# Side-chain changes in a minibinder against a Bacteroidales acyl-CoA thioesterase

A phenylalanine on a β-strand of this Bacteroidales acyl-CoA thioesterase offered a binder two kinds of contact: backbone to pair with and an aromatic ring to lean against. Variants of a 75-residue minibinder were compared at the site around it. Every structure and every verdict on binding given here came from computation, and none from experiment.

Target sequence: MSTNRCEAGIETFRHHMPLQMRFNDIDMLGHLNNSVYLTFMDLAKARYFKAVNGDKEVDIRKMGVVIVNINANFCVPTFFNEEIAVETAAVAIGEKSITLEQRIYSVPDHQVKCSCRTIMAGFDIKTNTSMPISEEWVKKFESYEGRQLVKLKK

Starting binder: SSKYKLQVNINFNPAEVAKNGLDIDKLAKVVLDVLLEGAMKGMSYEEVRKEMLKQFKEAGMDDKVLSVEVSEEAN

Predicted starting complex, target first:
């Protein structure tokens, strides 16, 4: 049995988004297809940022972050009748980056179906350069998660 | 039950993503199509990676935009 991110990670997530499967989400073999996982996780990121922002809409351009890395592990298939949800958390904040962890899981037994780590970088479109994650957003993420996410600089 | 021991790692050029956005639906479709083809044809991880890059390019996401690694699940 693999012991990777399909089984490990942070022990608790505060943000959960139940998923409703549709017929269009199912491949010809009755499985939830893998591309739907990434789409669900992207929707869950938007919902997570809104929750972190006190349930107020988030203007991603003012937030000043762009995705620079997606790392996805496809663990086990999801069948049509399974009750599933996405959990999302910021797990680390660097000077210019935010690392998110997300898992799609079976609700009754918390079996992980797909695990995704996303790294977002602070980026200024006008100057075409990287930039720090704003202190305002660091405070929002840390307040929501109830713990320190920023690593100390040398 | 069957286990998928597959990891897909995609790095993006931040300037290209900031300028043009990221079409998550197209990204997801390429990943699906290639993973399904690879499973049906018994493709190696390198063959899957190369096919993924080819289809990303056809979808407008070439090597200025992204790079892809495909491997067995990391431990």
């Amino acid at each position: 049995m693999s012991t990777n991110r399909c089984e490990a990670g942070i022990e608790t997530f505060r943000h959960h988004m139940p998923l409703q499967m549709r017929f269009n989400d199912i491949d010809m073999l009755g499985h939830l297809n893998n591309s739907v996982y990434l789409t669900f996780m992207d929707l869950a990121k938007a919902r997570y940022f809104k929750a972190v922002n006190g349930d107020k809409e988030v203007d991603i351009r003012k937030m000043g972050v762009v995705i620079v890395n997606i790392n996805a592990n496809f663990c086990v298939p999801t069948f049509f009748n399974e009750e599933i949800a996405v959990e999302t958390a910021a797990v680390a904040i660097g000077e210019k980056s935010i690392t998110l962890e997300q898992r799609i899981y079976s609700v009754p037994d918390h079996q992980v179906k797909c695990s995704c780590r996303t790294i977002m970088a602070g980026f200024d479109i006008k100057t075409n350069t990287s930039m720090p994650i704003s202190e305002e957003w660091v405070k929002k993420f840390e307040s929501y998660e109830g713990r320190q996410l920023v690593k100390l600089k040398k | 039950s069957s286990k998928y021991k597959l990891q897909v790692n995609i790095n993006f050029n931040p300037a290209e993503v900031a300028k043009n956005g990221l079409d998550i639906d197209k990204l997801a479709k390429v990943v699906l199509d290639v993973l399904l083809e690879g499973a049906m044809k018994g493709m190696s991880y390198e063959e899957v990676r190369k096919e993924m890059l080819k289809q990303f390019k056809e979808a407008g996401m070439d090597d200025k935009v992204l790079s892809v690694e495909v491997s067995e699940e990391a431990n």

The binder's first strand, from Leu6 to Phe12, ran antiparallel to target residues Val68 to Phe74, the latter being that phenylalanine. Its first helix lay against target Val66, Val68, Phe123 and Ile125, and its second against target Asn33, Ser35, Leu38 and Asp42. Each step altered the best design so far and was compared with it, and only improvements were carried forward.

## The tail and the paired strand

Step 1 made the changes E73I/A74K in the binder's tail, where Glu73 lay against target Asn4 and Asn73, and Ala74 grazed Asn4. By the model, the variant was more likely to bind, and both changes were kept. Ile73 retained the glutamate's contacts and added target Cys6, while Lys74 stayed peripheral. A nonpolar side chain may have suited the cysteine, although neither change was tested alone.

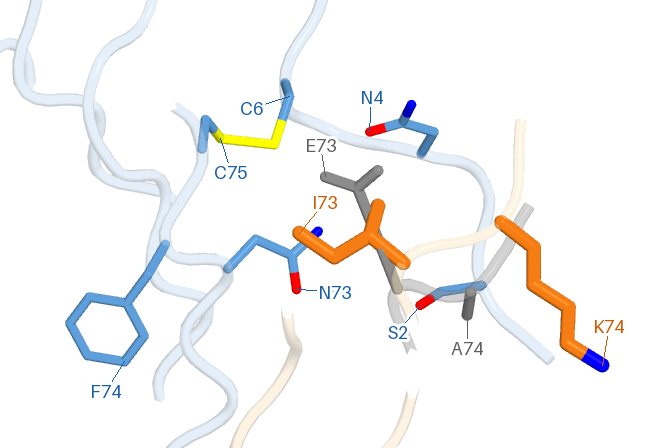
E73I/A74K near target Asn4, Cys6 and Asn73, with old side chains in gray, new ones in orange and target residues in blue. Only one of the repeated predictions is pictured each time, with dashes for its possible hydrogen bonds; a bond that most other predictions lack is treated as absent in the text.

In step 2, N9I/I73W replaced Asn9, which hydrogen-bonded to target Asn69 and Asn71, and the new Ile73, beside target Asn4, Cys6 and Asn73. The model judged binding less likely. Ile9 still touched Asn71 but lost the hydrogen bonds, and Trp73 gave up Cys6 while bonding to Asn73. Either the lost polar pairing or the bulkier tail could have been responsible.

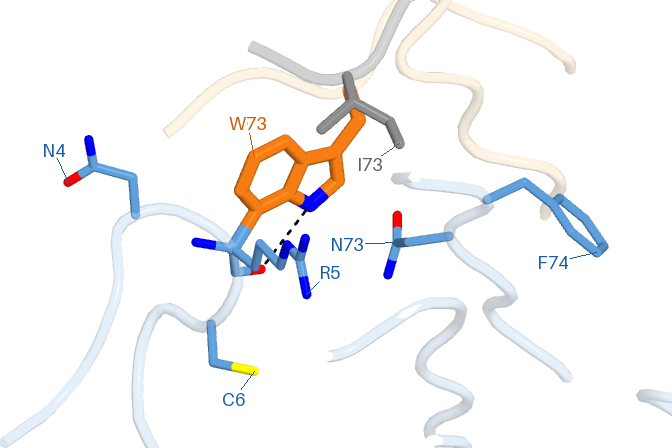
I73W beside target Asn4, Cys6 and Asn73.

Step 3 introduced F12Y/D25P. Binder Phe12 rested on target Ile67, Val68, Asn69 and Ile70, whereas Asp25, in the second helix, only brushed target Thr39. This design was much less likely to bind, according to the model. The new residues kept those contacts, though binder Val17 left target Val66. The contacts explained little; a hydroxyl in nonpolar surroundings or a proline in the helix may have been costly.

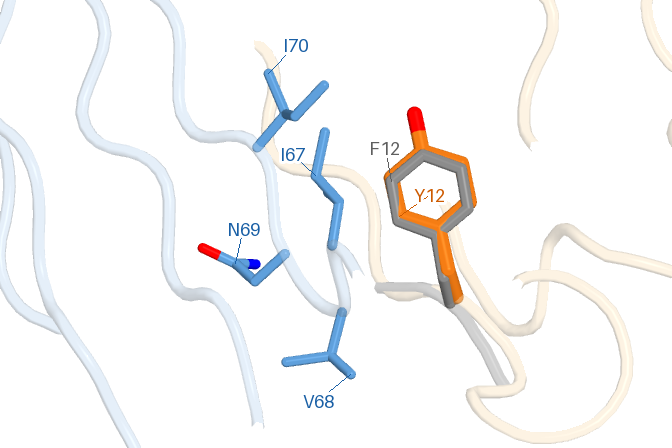
F12Y against target Ile67, Val68, Asn69 and Ile70.

Step 4, F12S/L32M, changed the same phenylalanine along with Leu32, which lay against target Asn33, Asn34 and Ser35. The modelled likelihood of binding fell. Ser12 preserved the backbone pairing with target Val68 and bonded to the backbone of Ile67, but the ring's packing was gone, and Met32 lost Asn34. Reduced nonpolar burial at position 12 was a plausible cause, though not an isolated one.

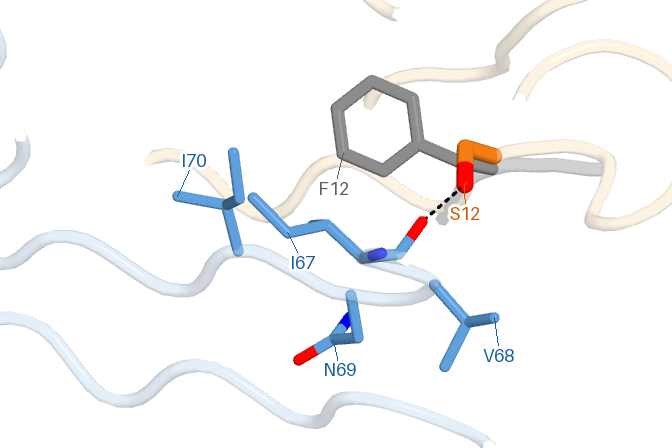
F12S beside target residues Ile67 to Ile70.

## The amino terminus, first strand and first helix

Step 5 combined L6F/K19N. Binder Leu6 paired through its backbone with target Phe74, and Lys19 just reached target Ile125. The model found binding about as likely as before, so neither change was retained. Phe6 made only the same backbone bond, which needs no particular side chain. Asn19 met Ile125 and hydrogen-bonded to target Asn128, but lost packing on target Val66 and Ile67 may have offset such gains.

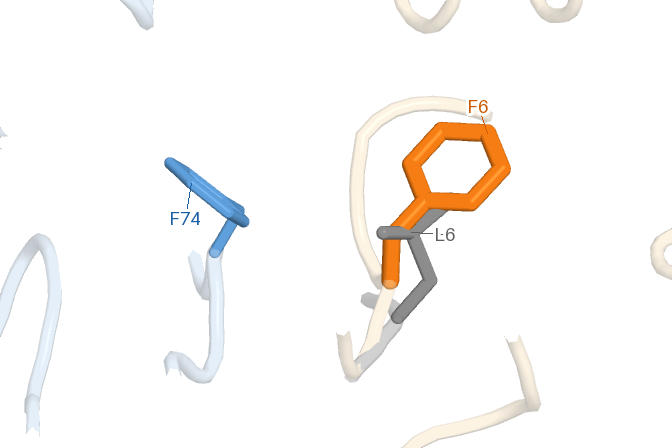
L6F next to target Phe74.

Step 6 tested K3Q alone, at a loop lysine that had no persistent contact with the target. The predicted chance of binding was essentially unchanged, and Lys3 stayed. The glutamine found no stable partner either, which probably explained the indifference.

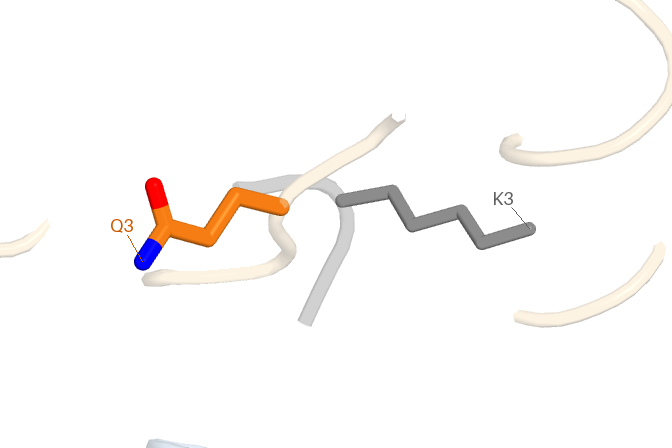
K3Q, with no target residue near enough to be drawn.

In step 7, A15S/V17S placed serines in the first helix, where Ala15 skimmed target Phe123 and Asn128, and Val17 leaned on target Val66. Binding became less likely in the model. Ser15 settled against Phe123, but Ser17 made no lasting contact. Losing the hydrophobic contact between the valines may have mattered, as may serine's weak preference for helices.

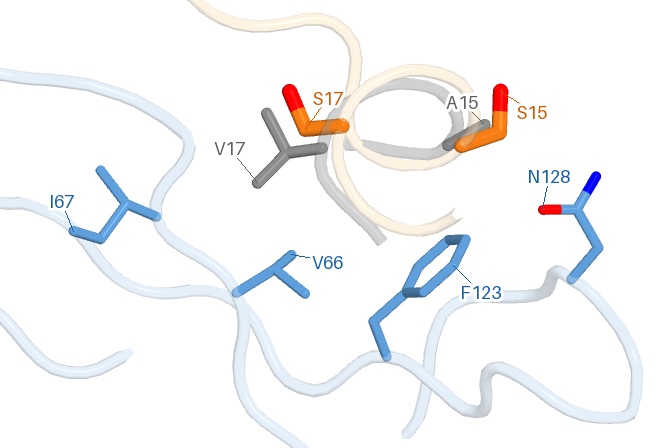
A15S/V17S near target Val66, Ile67, Phe123 and Asn128.

Step 8 applied I10L/F12Y to the strand. Binder Ile10 bonded through its backbone to target Asn69 and Ile70, and Phe12 covered target Ile67 to Ile70. The model rated the variant far less likely to bind. The backbone bonds survived, and Tyr12 lost only the packing on Asn69. Tyrosine had now appeared in two large setbacks, suggesting a poorly accommodated hydroxyl, although another change accompanied it each time.

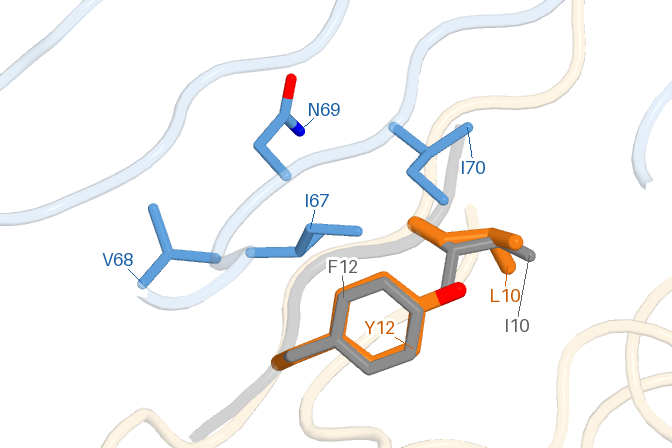
I10L/F12Y along target Ile67, Val68, Asn69 and Ile70.

Step 9 made the single change K5G at the start of the strand, where the lysine lightly touched target Phe74 and Cys75. The result was more likely to bind, by the model, and became the best design so far. Gly5 formed a backbone hydrogen bond with Phe74, and binder Tyr4 regained a contact with Cys75 lost in step 1. Removing a long, charged side chain may have let this end of the strand settle closer.

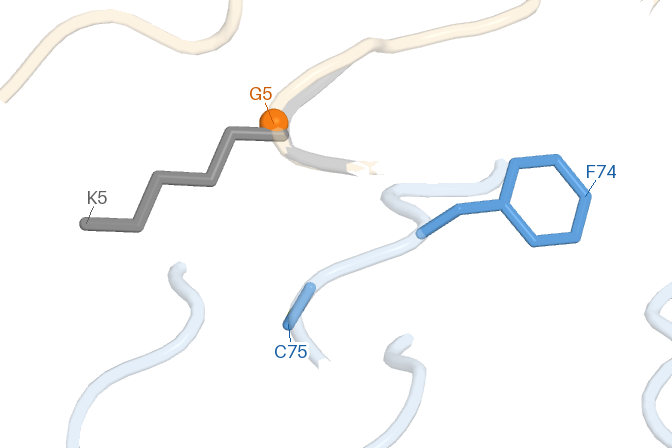
K5G beside target Phe74 and Cys75.

## The loop between the helices and the nonpolar strand positions

Step 10, L22Y, altered the binder loop residue that rested on target Ile67. Predicted binding became much less likely. Tyr22 held no steady contact, binder Ile24 met Ile67 instead, and binder Asp25 came close to the like-charged target Asp42. The strand also lost contacts with target Asn71. The larger ring apparently could not occupy the leucine's place, and the interface shifted.

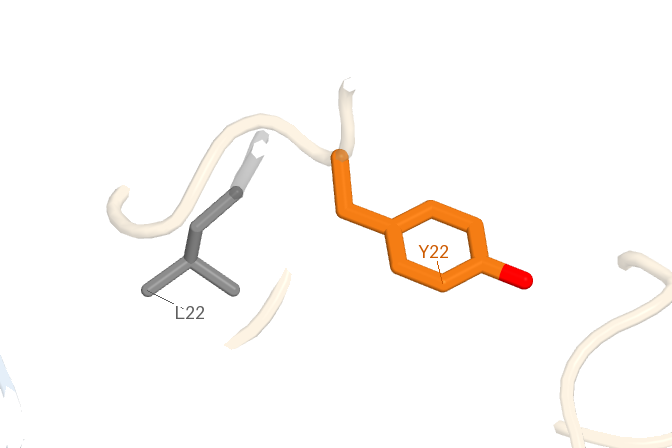
L22Y, with the old binder laid onto the new pose and no target residue close enough to be drawn.

Step 11 introduced K3T/V8Y. By now binder Lys3 formed a salt bridge with target Asp27 and a backbone hydrogen bond to Asn34, while Val8 paired with target Ala72 and touched Phe74. The model considered this variant far less likely to bind. Thr3 lost the lysine's bonds, whereas Tyr8 kept the valine's contacts. Crowding by the tyrosine was a possible cause, but it could not be separated from the losses at position 3.

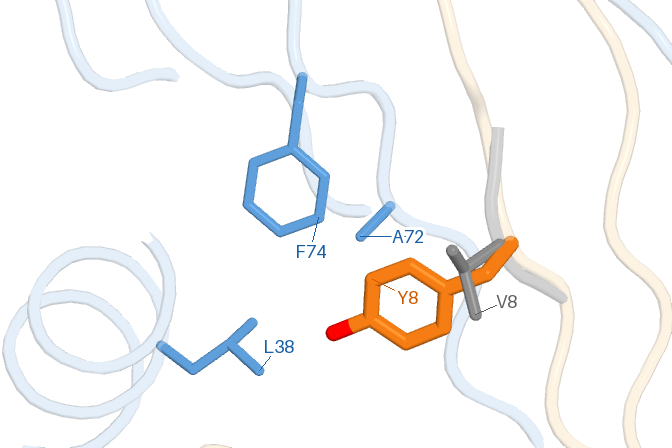
V8Y among target Leu38, Ala72 and Phe74.

In step 12, F12S/L22K replaced Phe12, then against target Ile67, Val68 and Ile70, and Leu22, also against Ile67. The computed likelihood of binding dropped sharply. Ser12 bonded to the target backbone but packed only against Val68, Lys22 had no stable partner, and binder Val17 left target Val66. Together, the polar replacements probably left this hydrophobic patch poorly covered.

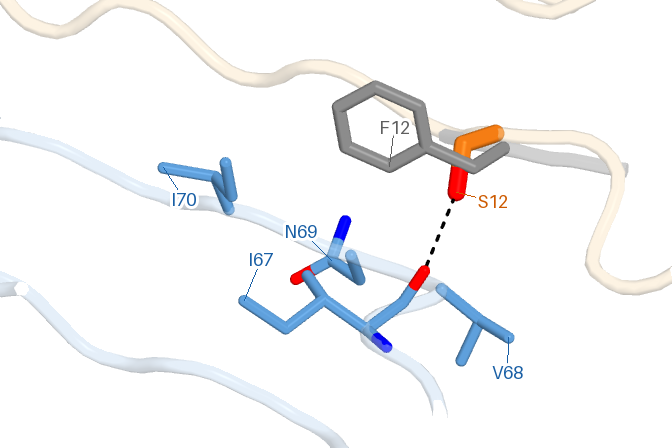
F12S opposite target Ile67, Val68, Asn69 and Ile70.

Step 13 made I10V/I24S, at the strand isoleucine bonded to target Asn69 and Ile70 and the helical one lying against target Asp42. By the model, binding was much less likely. Val10 kept the backbone bonds and Ser24 hydrogen-bonded to Asp42, so the contacts did not account for the size of the fall. Both changes removed nonpolar bulk, which may have supported the binder's fold as well as its interface.

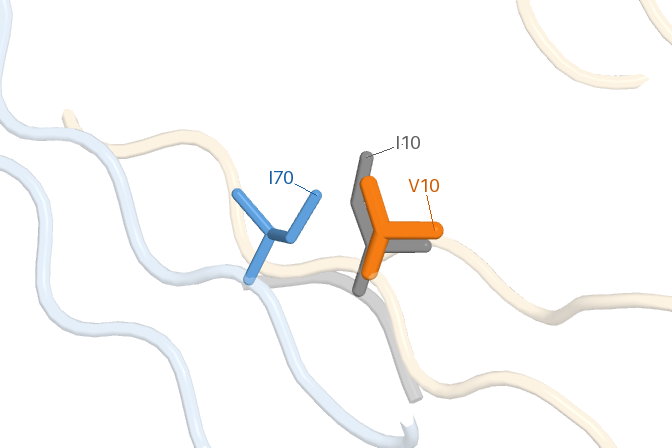
I10V next to target Ile70.

## The second helix and the start of the strand

Step 14 combined K3Q/L32G. Binder Lys3 still engaged target Asp27 and Asn34, and Leu32 lay on target Asn34 and Ser35. The model found the variant more likely to bind, and both changes were carried forward. Gln3 lost the salt bridge but kept the backbone bond, while Gly32 only grazed the target. Binder Tyr4 exchanged its bond to target Asn34 for one to His31, and binder Leu36 reached target Leu29. Removing Leu32 may have let the helix approach this polar surface. K3Q had been neutral in step 6, but its surroundings differed then, so its share remained uncertain.

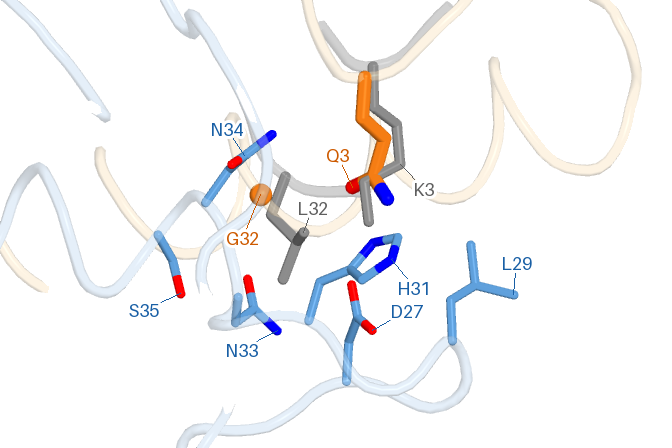
K3Q/L32G near target Asp27, Leu29, His31, Asn34 and Ser35.

Step 15, G5A, added a methyl group to the glycine paired with target Phe74. Binding was predicted to be about equally likely, and Gly5 remained. Ala5 lost that backbone bond, while binder Met40 gained contact with target Leu29. The benefit in step 9 therefore probably owed more to a small residue than to the bond itself.

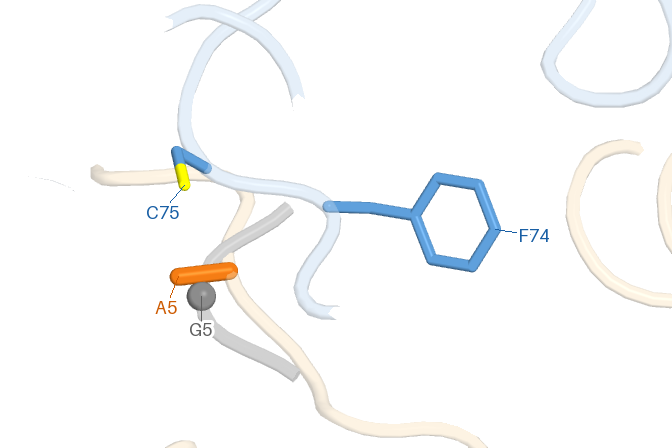
G5A beside target Phe74 and Cys75.

Step 16 tested I24L, at the isoleucine against target Asp42. The modelled chance of binding hardly moved, and the change was dropped. Leu24 kept Asp42 and added target Thr39, suggesting that either aliphatic side chain of this size could fill the space.

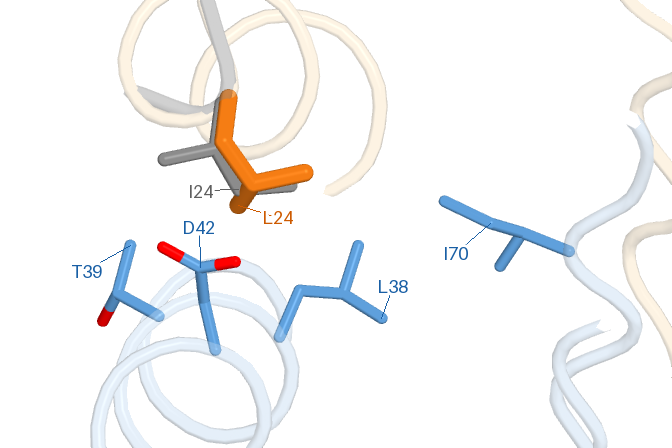
I24L among target Leu38, Thr39, Asp42 and Ile70.

## The helical flanks and the central strand

In step 17, P14F/L36Y replaced Pro14, which touched target Val68 and Phe123, and Leu36, which touched target Leu29. The variant was neither clearly more nor less likely to bind, by the model, and was set aside. Phe14 additionally reached target Val66, Ala121, Thr129 and Ser130, and Tyr36 reached Asp27, while binder Met40 lost target Met28. Broader contact at these edges seemed to bring no net advantage.

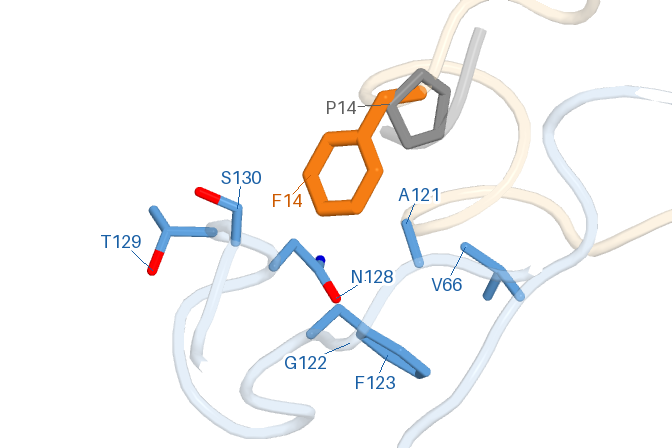
P14F near target Val66, Ala121, Phe123, Thr129 and Ser130.

Step 18 introduced I10F/A15L, where binder Ile10 made backbone bonds to target Asn69 and Ile70, and Ala15 lightly met target Phe123 and Asn128. The model left the likelihood of binding about where it was, so the earlier residues stayed. Phe10 kept the bonds and packed against Ile70, and Leu15 made fuller contact with Phe123 and Asn128. The two positions appeared to tolerate extra nonpolar bulk without needing it.

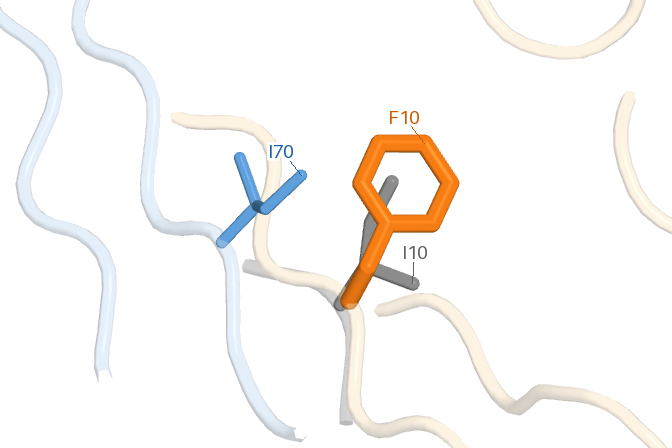
I10F next to target Ile70.

Step 19 made N9S/F12I. Binder Asn9 hydrogen-bonded to target Asn69 and Asn71, and Phe12 covered target Ile67, Val68 and Ile70. This variant was about as likely to bind as the best design so far, in the model, and was not adopted. Ser9 kept the bond to Asn69, Ile12 still met Val68 and Ile70, and binder Leu27 also reached Ile70. Preserving polar character at position 9 and nonpolar character at position 12 may have sufficed.

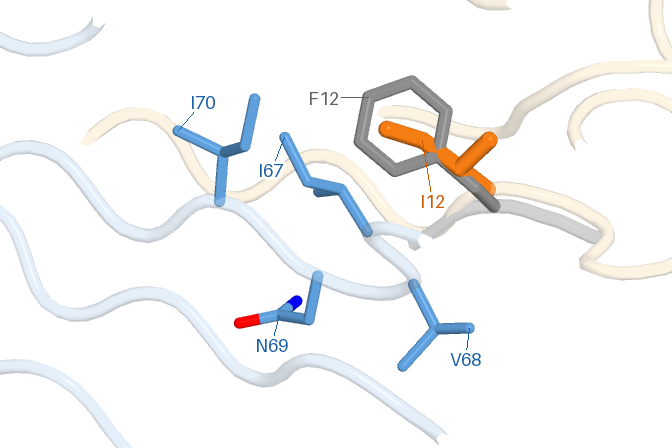
F12I against target Ile67, Val68, Asn69 and Ile70.

## The interface as a whole

The best design overall came from step 14 and carried K3Q/K5G/L32G/E73I/A74K. By the model it was far more likely to bind than the starting binder, and its interface was predicted with confidence.

Final binder: SSQYGLQVNINFNPAEVAKNGLDIDKLAKVVGDVLLEGAMKGMSYEEVRKEMLKQFKEAGMDDKVLSVEVSEIKN

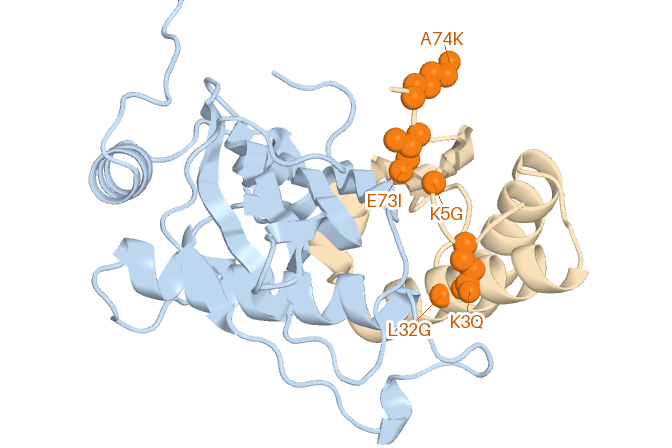
The whole final complex, with the target in pale blue, the binder in pale orange and side chains that differ from the start as orange spheres.

The predictions favored a binder strand, from position 5 to 12, paired with target Val68 to Phe74. Polar side chains at binder positions 7, 9 and 11 met target Asn73, Asn71 and Asn69. Nonpolar ones covered target Val66, Ile67, Val68 and Ile70: phenylalanine or isoleucine at 12, valine at 17 and leucine at 22. Isoleucine or leucine served at 24, and glycine or alanine at 5. Glycine at 32 and isoleucine at 73 were also favored, though each only alongside another change.

The clearest substitution to avoid, by the model, was tyrosine at binder position 22. Paired changes also cast doubt on tyrosine at 8 or 12, serine at 12, 17 or 24, isoleucine at 9 and lysine at 22. Larger side chains at 6, 14, 15 and 36 brought no predicted gain in the combinations tried. Overall, the predictions favored hydrogen-bonding partners for the target's asparagines, well-fitted nonpolar cover for its valines and isoleucines, and little bulk where the binder's strand begins.